# A nanobody against a plant SUMO

The chemical problem at this site is to cover nonpolar side chains while satisfying the backbone groups and positive charges around them. The target is a small ubiquitin-related modifier (SUMO) from the flowering-plant group Pentapetalae. All structures here are computed, and the effect of each sequence change is inferred from those models rather than measured.

Target: MSGVDQGDTKPTDPAGGGHISLKVKGQDGNEVIFRIKRSTQLKKLMNAYCERQSVDFNSIAFLFDGRRLRGEQTPDELEMEEGDEIDAMLHQTGGTFT

Starting nanobody: QVQLVESGGGLVQAGASLRLSCAASGSTSYIYAPYRGWYRQAPGKQRELVAAIEGLEGDTNYADSVKGRFTISRDRAKNMVYLQMNSLKPEDTAVYYCNFRVIFGGVAYESWGQGTQVTVSS

A model of the two together, with the target as the first chain:
Amino acid sequence: MSGVDQGDTKPTDPAGGGHISLKVKGQDGNEVIFRIKRSTQLKKLMNAYCERQSVDFNSIAFLFDGRRLRGEQTPDELEMEEGDEIDAMLHQTGGTFT
Amino acid sequence: QVQLVESGGGLVQAGASLRLSCAASGSTSYIYAPYRGWYRQAPGKQRELVAAIEGLEGDTNYADSVKGRFTISRDRAKNMVYLQMNSLKPEDTAVYYCNFRVIFGGVAYESWGQGTQVTVSS
Repeated sequence: MSGVDQGDTKPTDPAGGGHISLKVKGQDGNEVIFRIKRSTQLKKLMNAYCERQSVDFNSIAFLFDGRRLRGEQTPDELEMEEGDEIDAMLHQTGGTFT
Repeated sequence: QVQLVESGGGLVQAGASLRLSCAASGSTSYIYAPYRGWYRQAPGKQRELVAAIEGLEGDTNYADSVKGRFTISRDRAKNMVYLQMNSLKPEDTAVYYCNFRVIFGGVAYESWGQGTQVTVSS
């Protein structure tokens, strides 16, 4: 317990209906943790990941539990929980990375 | 192991503006859109929240005493958070601290800057 928890009074804290942390794992072993509301469309996370990694959005496939994610899906719809992992993989377009 | 450095504090007259900056460095590359907050502590008072921003959505929270006068913003590419303070009042005099908070797996990790003094004379 610390005296630095002050100001944690509104839905920005880790309790229920607020934000959860999702980890995105790249094929290179890099991991990025994103804070996102359970009701936010995952395309916001996907776009942020691609901007951060300086890659084209259409070049990356995002997988959760082996299923390809679509941008309009939300953490709630997929029953994602705090600490869940998403795999980011280079989407093959006829290249050499398979 | 995030290091935070505030800047932009100083002595100003009531009604003036200041812009505080908070640079984050260290192990920040694995965290996107973490909780970033500005807190302040006046002599003899408890540290209080001023403004915070969190999440991919950029949700903000402000203390009632600063709403309409202060604006928090961020530049994620530069790992910067800013506090634009307009219409400053003597009661805004305090040491301003920036805060970085990461919550993962239900565990919270927190870092604080050293603080920057803001003094508003009447």

Numbering is sequential along each chain, without an antibody scheme. Binder Tyr30 and Tyr32 in CDR1 and Leu56 in CDR2 make backbone hydrogen bonds to the target strand carrying Ile33 and Arg35. Leu56 also reaches the target's helix, while Phe104 in CDR3 lies against target Lys23 and Ile33. Each step applies swaps to the template, the best design so far.

## Around the target's Arg35 and Lys37

Binding under S29K+Y35N+I103D is predicted to be severely impaired. Asp103 keeps the backbone hydrogen bond to target Ser21 but gives up isoleucine's packing against target Arg35. The pose shifts, and binder Glu54 loses its salt bridge to that arginine.

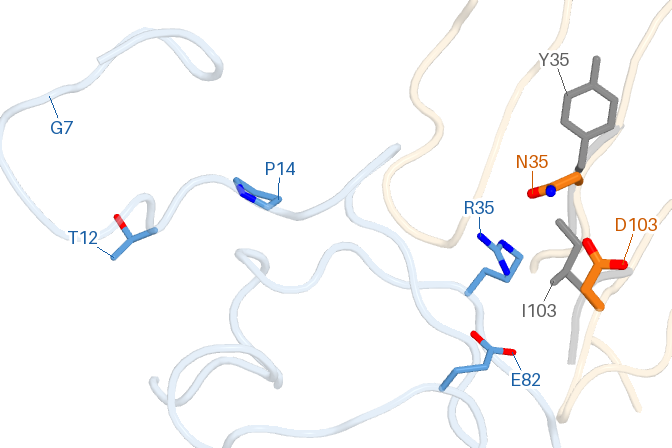
I103D and Y35N near target Arg35 and Glu82, with old side chains gray, new ones orange and target residues blue. These views use one predicted model apiece and draw its polar contacts as dashes; the text counts only contacts that most of the models share.

What D59E+V102R does is boost predicted binding, and it becomes the template. The longer Glu59 keeps the salt bridge to target Lys37 and adds packing against it and His19, while Arg102 only grazes target Ile33. The pose also moves, so neither swap can take sole credit.

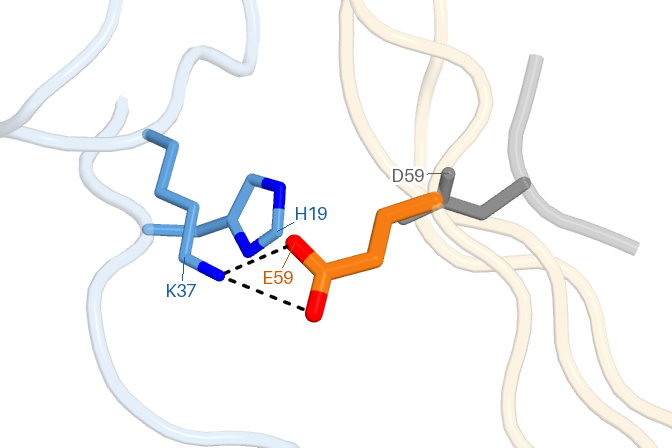
D59E beside target His19 and Lys37.

The thing to know about A33L+F104R+S111N is that it greatly weakens the predicted interaction. No reliable pose emerges. Replacing Phe104 with a charged chain may spoil its packing on target Ile33, or Leu33 may crowd target Arg35.

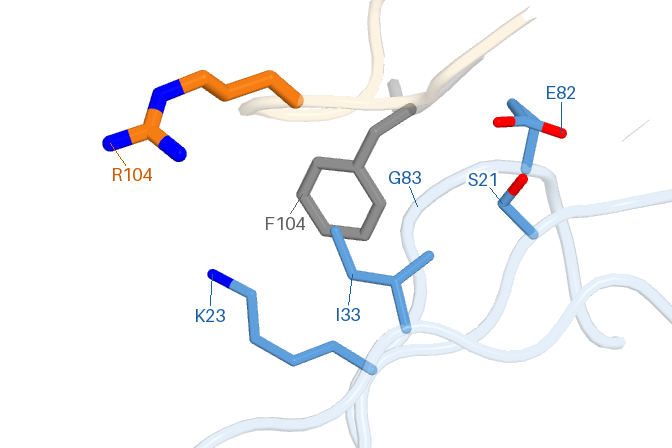
F104R laid onto the earlier pose, near target Lys23, Ile33 and Gly83.

Modeled next is E54Y+I103Y+A108V, which appears to impair binding sharply. Tyr103 retains isoleucine's contacts, but neutral Tyr54 forfeits the salt bridge to target Arg35 and a hydrogen bond to His19. Binder Tyr32 also loses its backbone bond to Arg35 as the pose shifts.

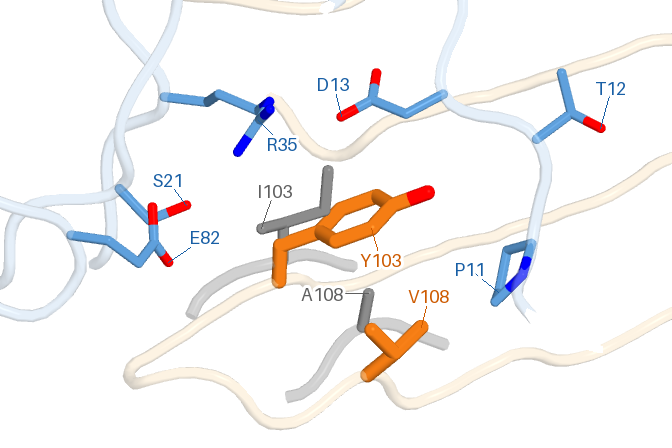
I103Y and A108V near target Asp13, Ser21 and Arg35.

## The target's strands and the Glu82 loop

The S29A+G55K+G105H variant is predicted to bind far worse than the template and has no dependable pose. Binder Ser29 and Gly105 bond to the target through their backbones, which the swaps retain. Lys55 would bring bulk and positive charge near target Arg35, a possible source of trouble.

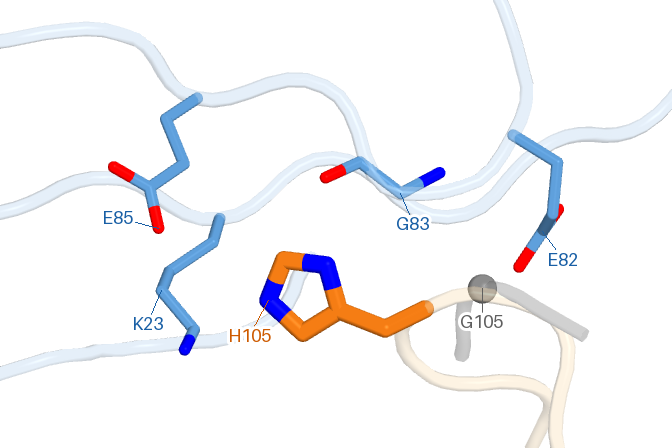
G105H laid onto the earlier pose, near target Lys23, Glu82 and Gly83.

Predicted binding under R101N+R102S+F104Y falls steeply. Asn101 cannot keep arginine's salt bridge to target Asp13. Tyr104 gains a hydrogen bond to target Lys23 but loses contact with Glu82 and Gly83, and binder Glu54 and Ile103 stop packing on target Arg35.

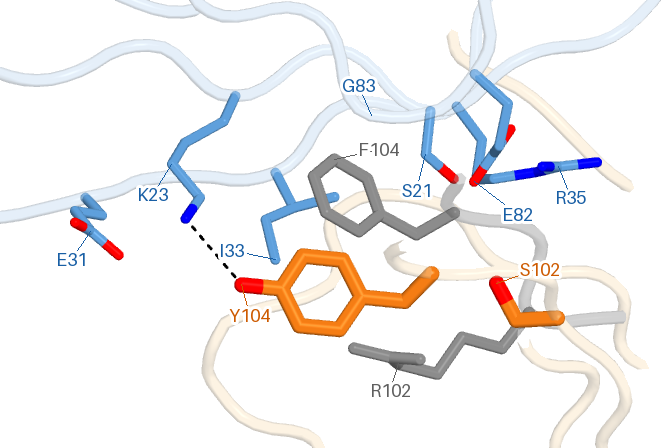
F104Y and R102S near target Lys23, Ile33 and Arg35.

Y30N+E57M+G105Q greatly reduces modeled binding, leaving the pose uncertain. In the template, Glu57 hydrogen-bonds to target His19, Thr40 and the backbone of Lys37. Methionine is a poor acceptor and probably cannot sustain this network, although the other swaps may contribute.

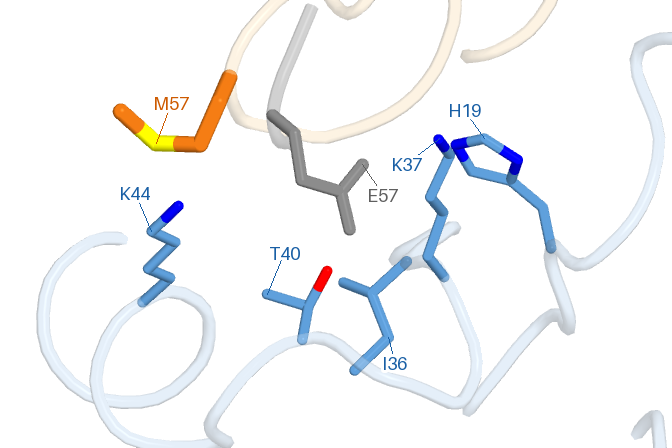
E57M near target His19, Lys37 and Thr40.

I103D+F104H weakens the predicted interaction. His104 still packs on target Lys23 and Ile33, but Asp103 leaves target Arg35 and sits close to Glu82. Repulsion between these acids may explain why binder Gly105 loses its backbone bond to Glu82.

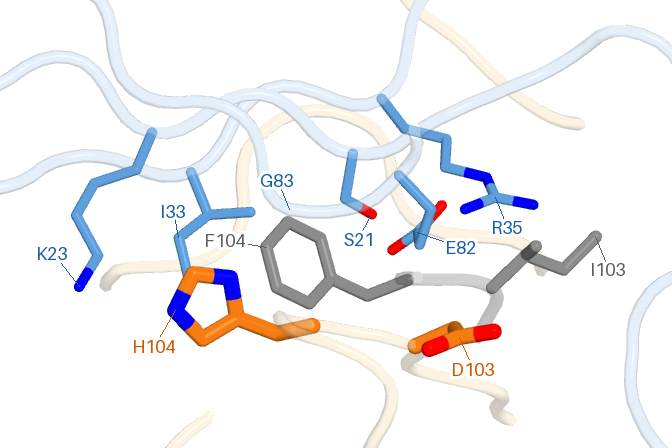
F104H and I103D near target Lys23, Ile33 and Glu82.

## The target's helix and neighboring strands

The model of L56V+E59S+R101D suggests impaired binding. Val56 keeps the backbone pairing but no longer reaches target Leu45 in the helix, and Ser59 gives up the salt bridge to target Lys37. Asp101 trades target Asp13 for Lys10, apparently without making up the difference.

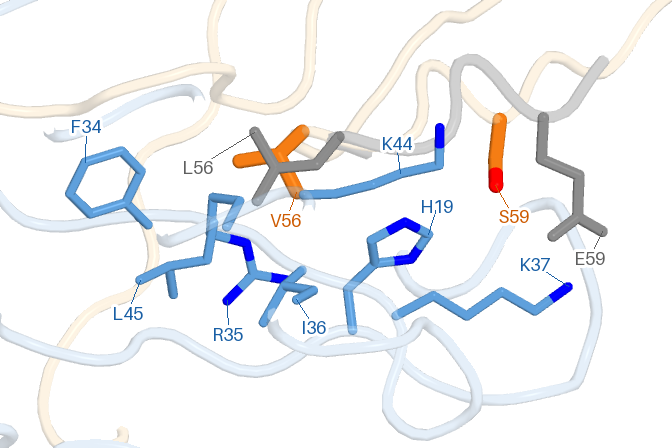
L56V and E59S near target Phe34, Lys37 and Leu45.

The I103K+F104S variant is expected to bind worse than the template. Lys103 packs on target Glu82 without forming a salt bridge, and abandons Ser21 and Arg35. Ser104 loses the ring's contacts with target Lys23, Ile33 and Gly83, suggesting that this patch needs a broad side chain.

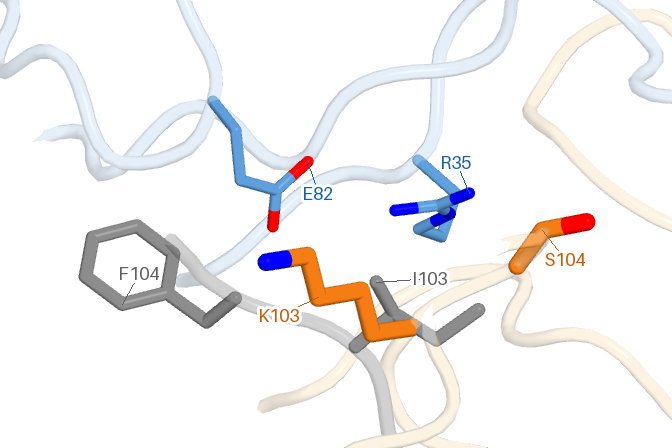
F104S and I103K near target Arg35 and Glu82, with the old binder laid onto the new pose.

Binding under Y32F+F104L+G105L is predicted to be impaired. Phe32 and Leu105 preserve their predecessors' contacts, whereas Leu104 only brushes the patch around target Ile33. The likeliest inference is that nonpolar character alone cannot replace a flat ring there.

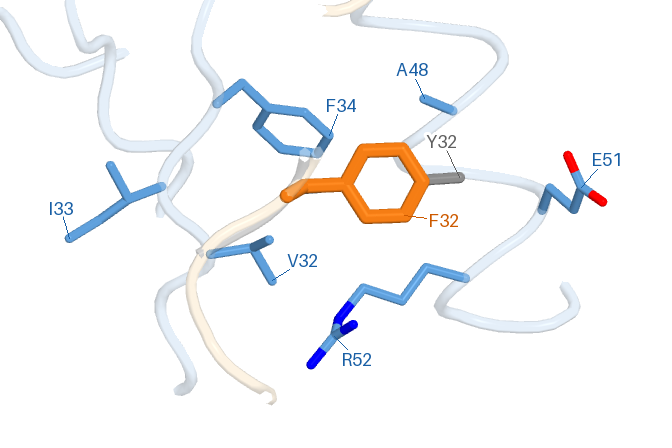
Y32F near target Phe34, Ala48 and Arg52.

What A33G+E59D+G105K does is boost modeled binding, and all three swaps enter the template. Asp59, the starting residue, still pairs with target Lys37. Lys105 keeps the backbone bond to target Glu82 and adds packing on Gly83, so this position does not require glycine. Gly33 remains barely in contact, but neighboring Tyr32 gains packing on target Val32 and a hydrogen bond to Arg52.

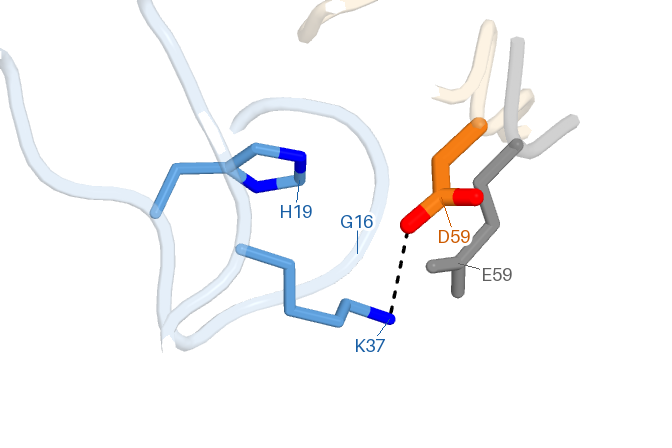
E59D near target His19 and Lys37.

## CDR1, CDR2 and the target's charged rim

S29D+P34D+Y109D weakens the predicted interaction. Asp29 keeps the backbone bond to target Arg52 without forming a salt bridge, and the other two positions make no steady contact. The contacts do not explain the loss, though removing the rigid Pro34 may loosen CDR1.

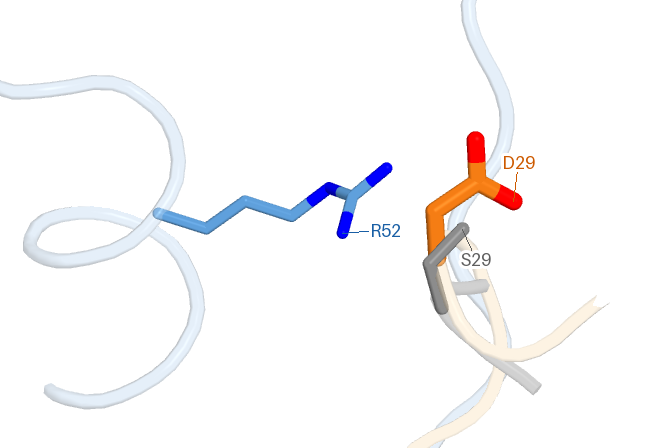
S29D beside target Arg52.

In the model, I31V+I53Y impairs binding severely. Val31 skims target Ile33 much as isoleucine does, and Tyr53 makes no steady contact. The pose shifts and binder Tyr32 loses its hydrogen bond to target Arg52, so the effect may be indirect.

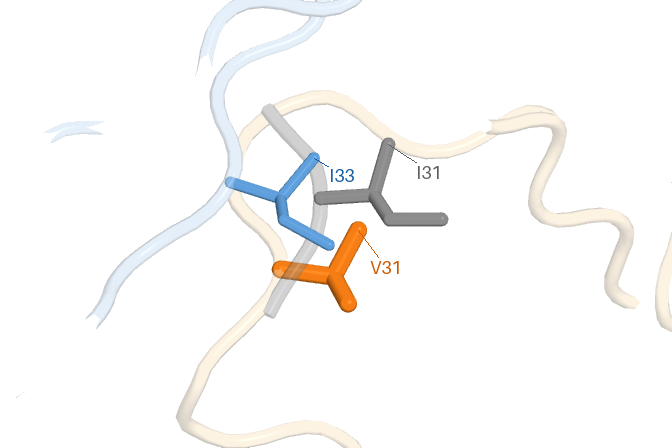
I31V beside target Ile33.

The S29D+I31L+Y109D variant is predicted to bind better than the template and replaces it. Leu31 packs on target Ile33, which isoleucine only grazes, and Asp29 now forms a salt bridge with target Arg52. Since S29D and Y109D also occur in a losing variant, the difference lies in gaining Leu31, keeping Pro34, or both.

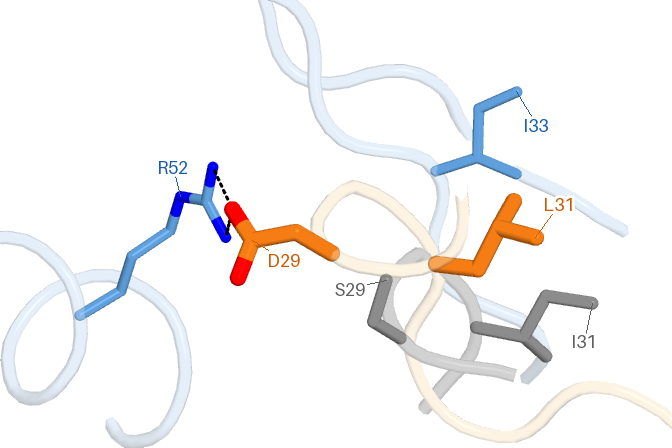
S29D and I31L beside target Arg52 and Ile33.

Predicted binding under L31S+D59Y+G106D is greatly impaired. Small, polar Ser31 loses the packing on target Ile33, as does neighboring Tyr30. Tyr59 covers target His19 and Lys37 but offers no counter-charge. Binder Asp29 also loses its salt bridge, and Tyr32 its hydrogen bond, to target Arg52.

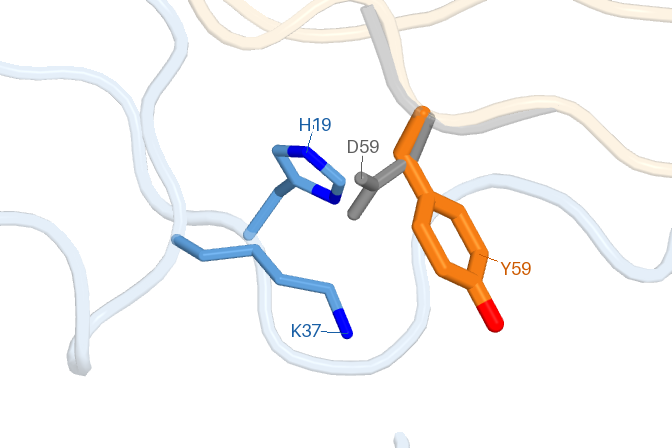
D59Y near target His19 and Lys37, with the old binder laid onto the new pose.

E54Y+A108Y reduces computed binding. Tyr54 packs on target Asp13, His19 and Arg35, and Tyr108 reaches target Pro11. Yet the salt bridge to Arg35 becomes a hydrogen bond, and binder Tyr32 loses its bond to target Arg52. Both variants with Tyr54 lose ground, consistent with a preference for an acid there.

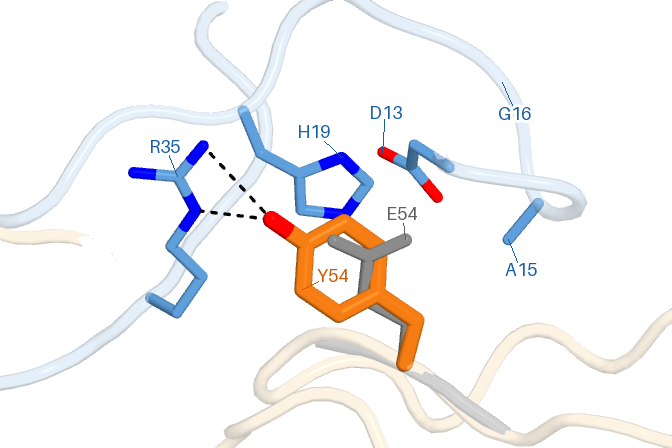
E54Y near target Asp13, His19 and Arg35, with the old binder laid onto the new pose.

## What the target wants

The best design carries S29D+I31L+A33G+V102R+G105K+Y109D. It has a confidently modeled interface and is predicted to bind far better than the starting nanobody.

Final nanobody: QVQLVESGGGLVQAGASLRLSCAASGSTDYLYGPYRGWYRQAPGKQRELVAAIEGLEGDTNYADSVKGRFTISRDRAKNMVYLQMNSLKPEDTAVYYCNFRRIFKGVADESWGQGTQVTVSS

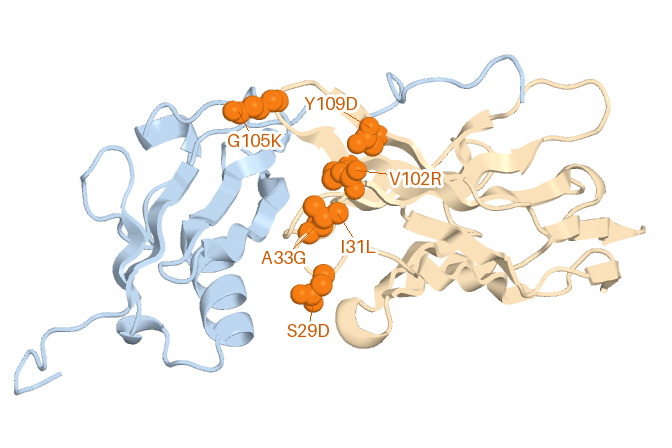
The final complex, with the target pale blue, the binder pale orange and side chains that differ from the start as orange spheres.

The predictions favor backbone pairing from binder Tyr30, Tyr32 and Leu56 to the target's Ile33 and Arg35, covered by nonpolar side chains. Leu31 and Phe104 pack on target Ile33, Tyr32 and Leu56 on Phe34 and the helix, and Ile103 on Arg35. Around this core they favor acids at binder positions 29, 54 and 59, facing target Arg52, Arg35 and Lys37, with Glu57 hydrogen-bonding to target His19 and Thr40. Lysine is accommodated at binder position 105, beside target Glu82 and Gly83.

The swaps to avoid appear to be those that shrink binder residue 31 or 56, replace Phe104, put a charge at 103, or remove the acid at 54, 57 or 59. Because every step combines swaps, these preferences remain inferences about individual positions.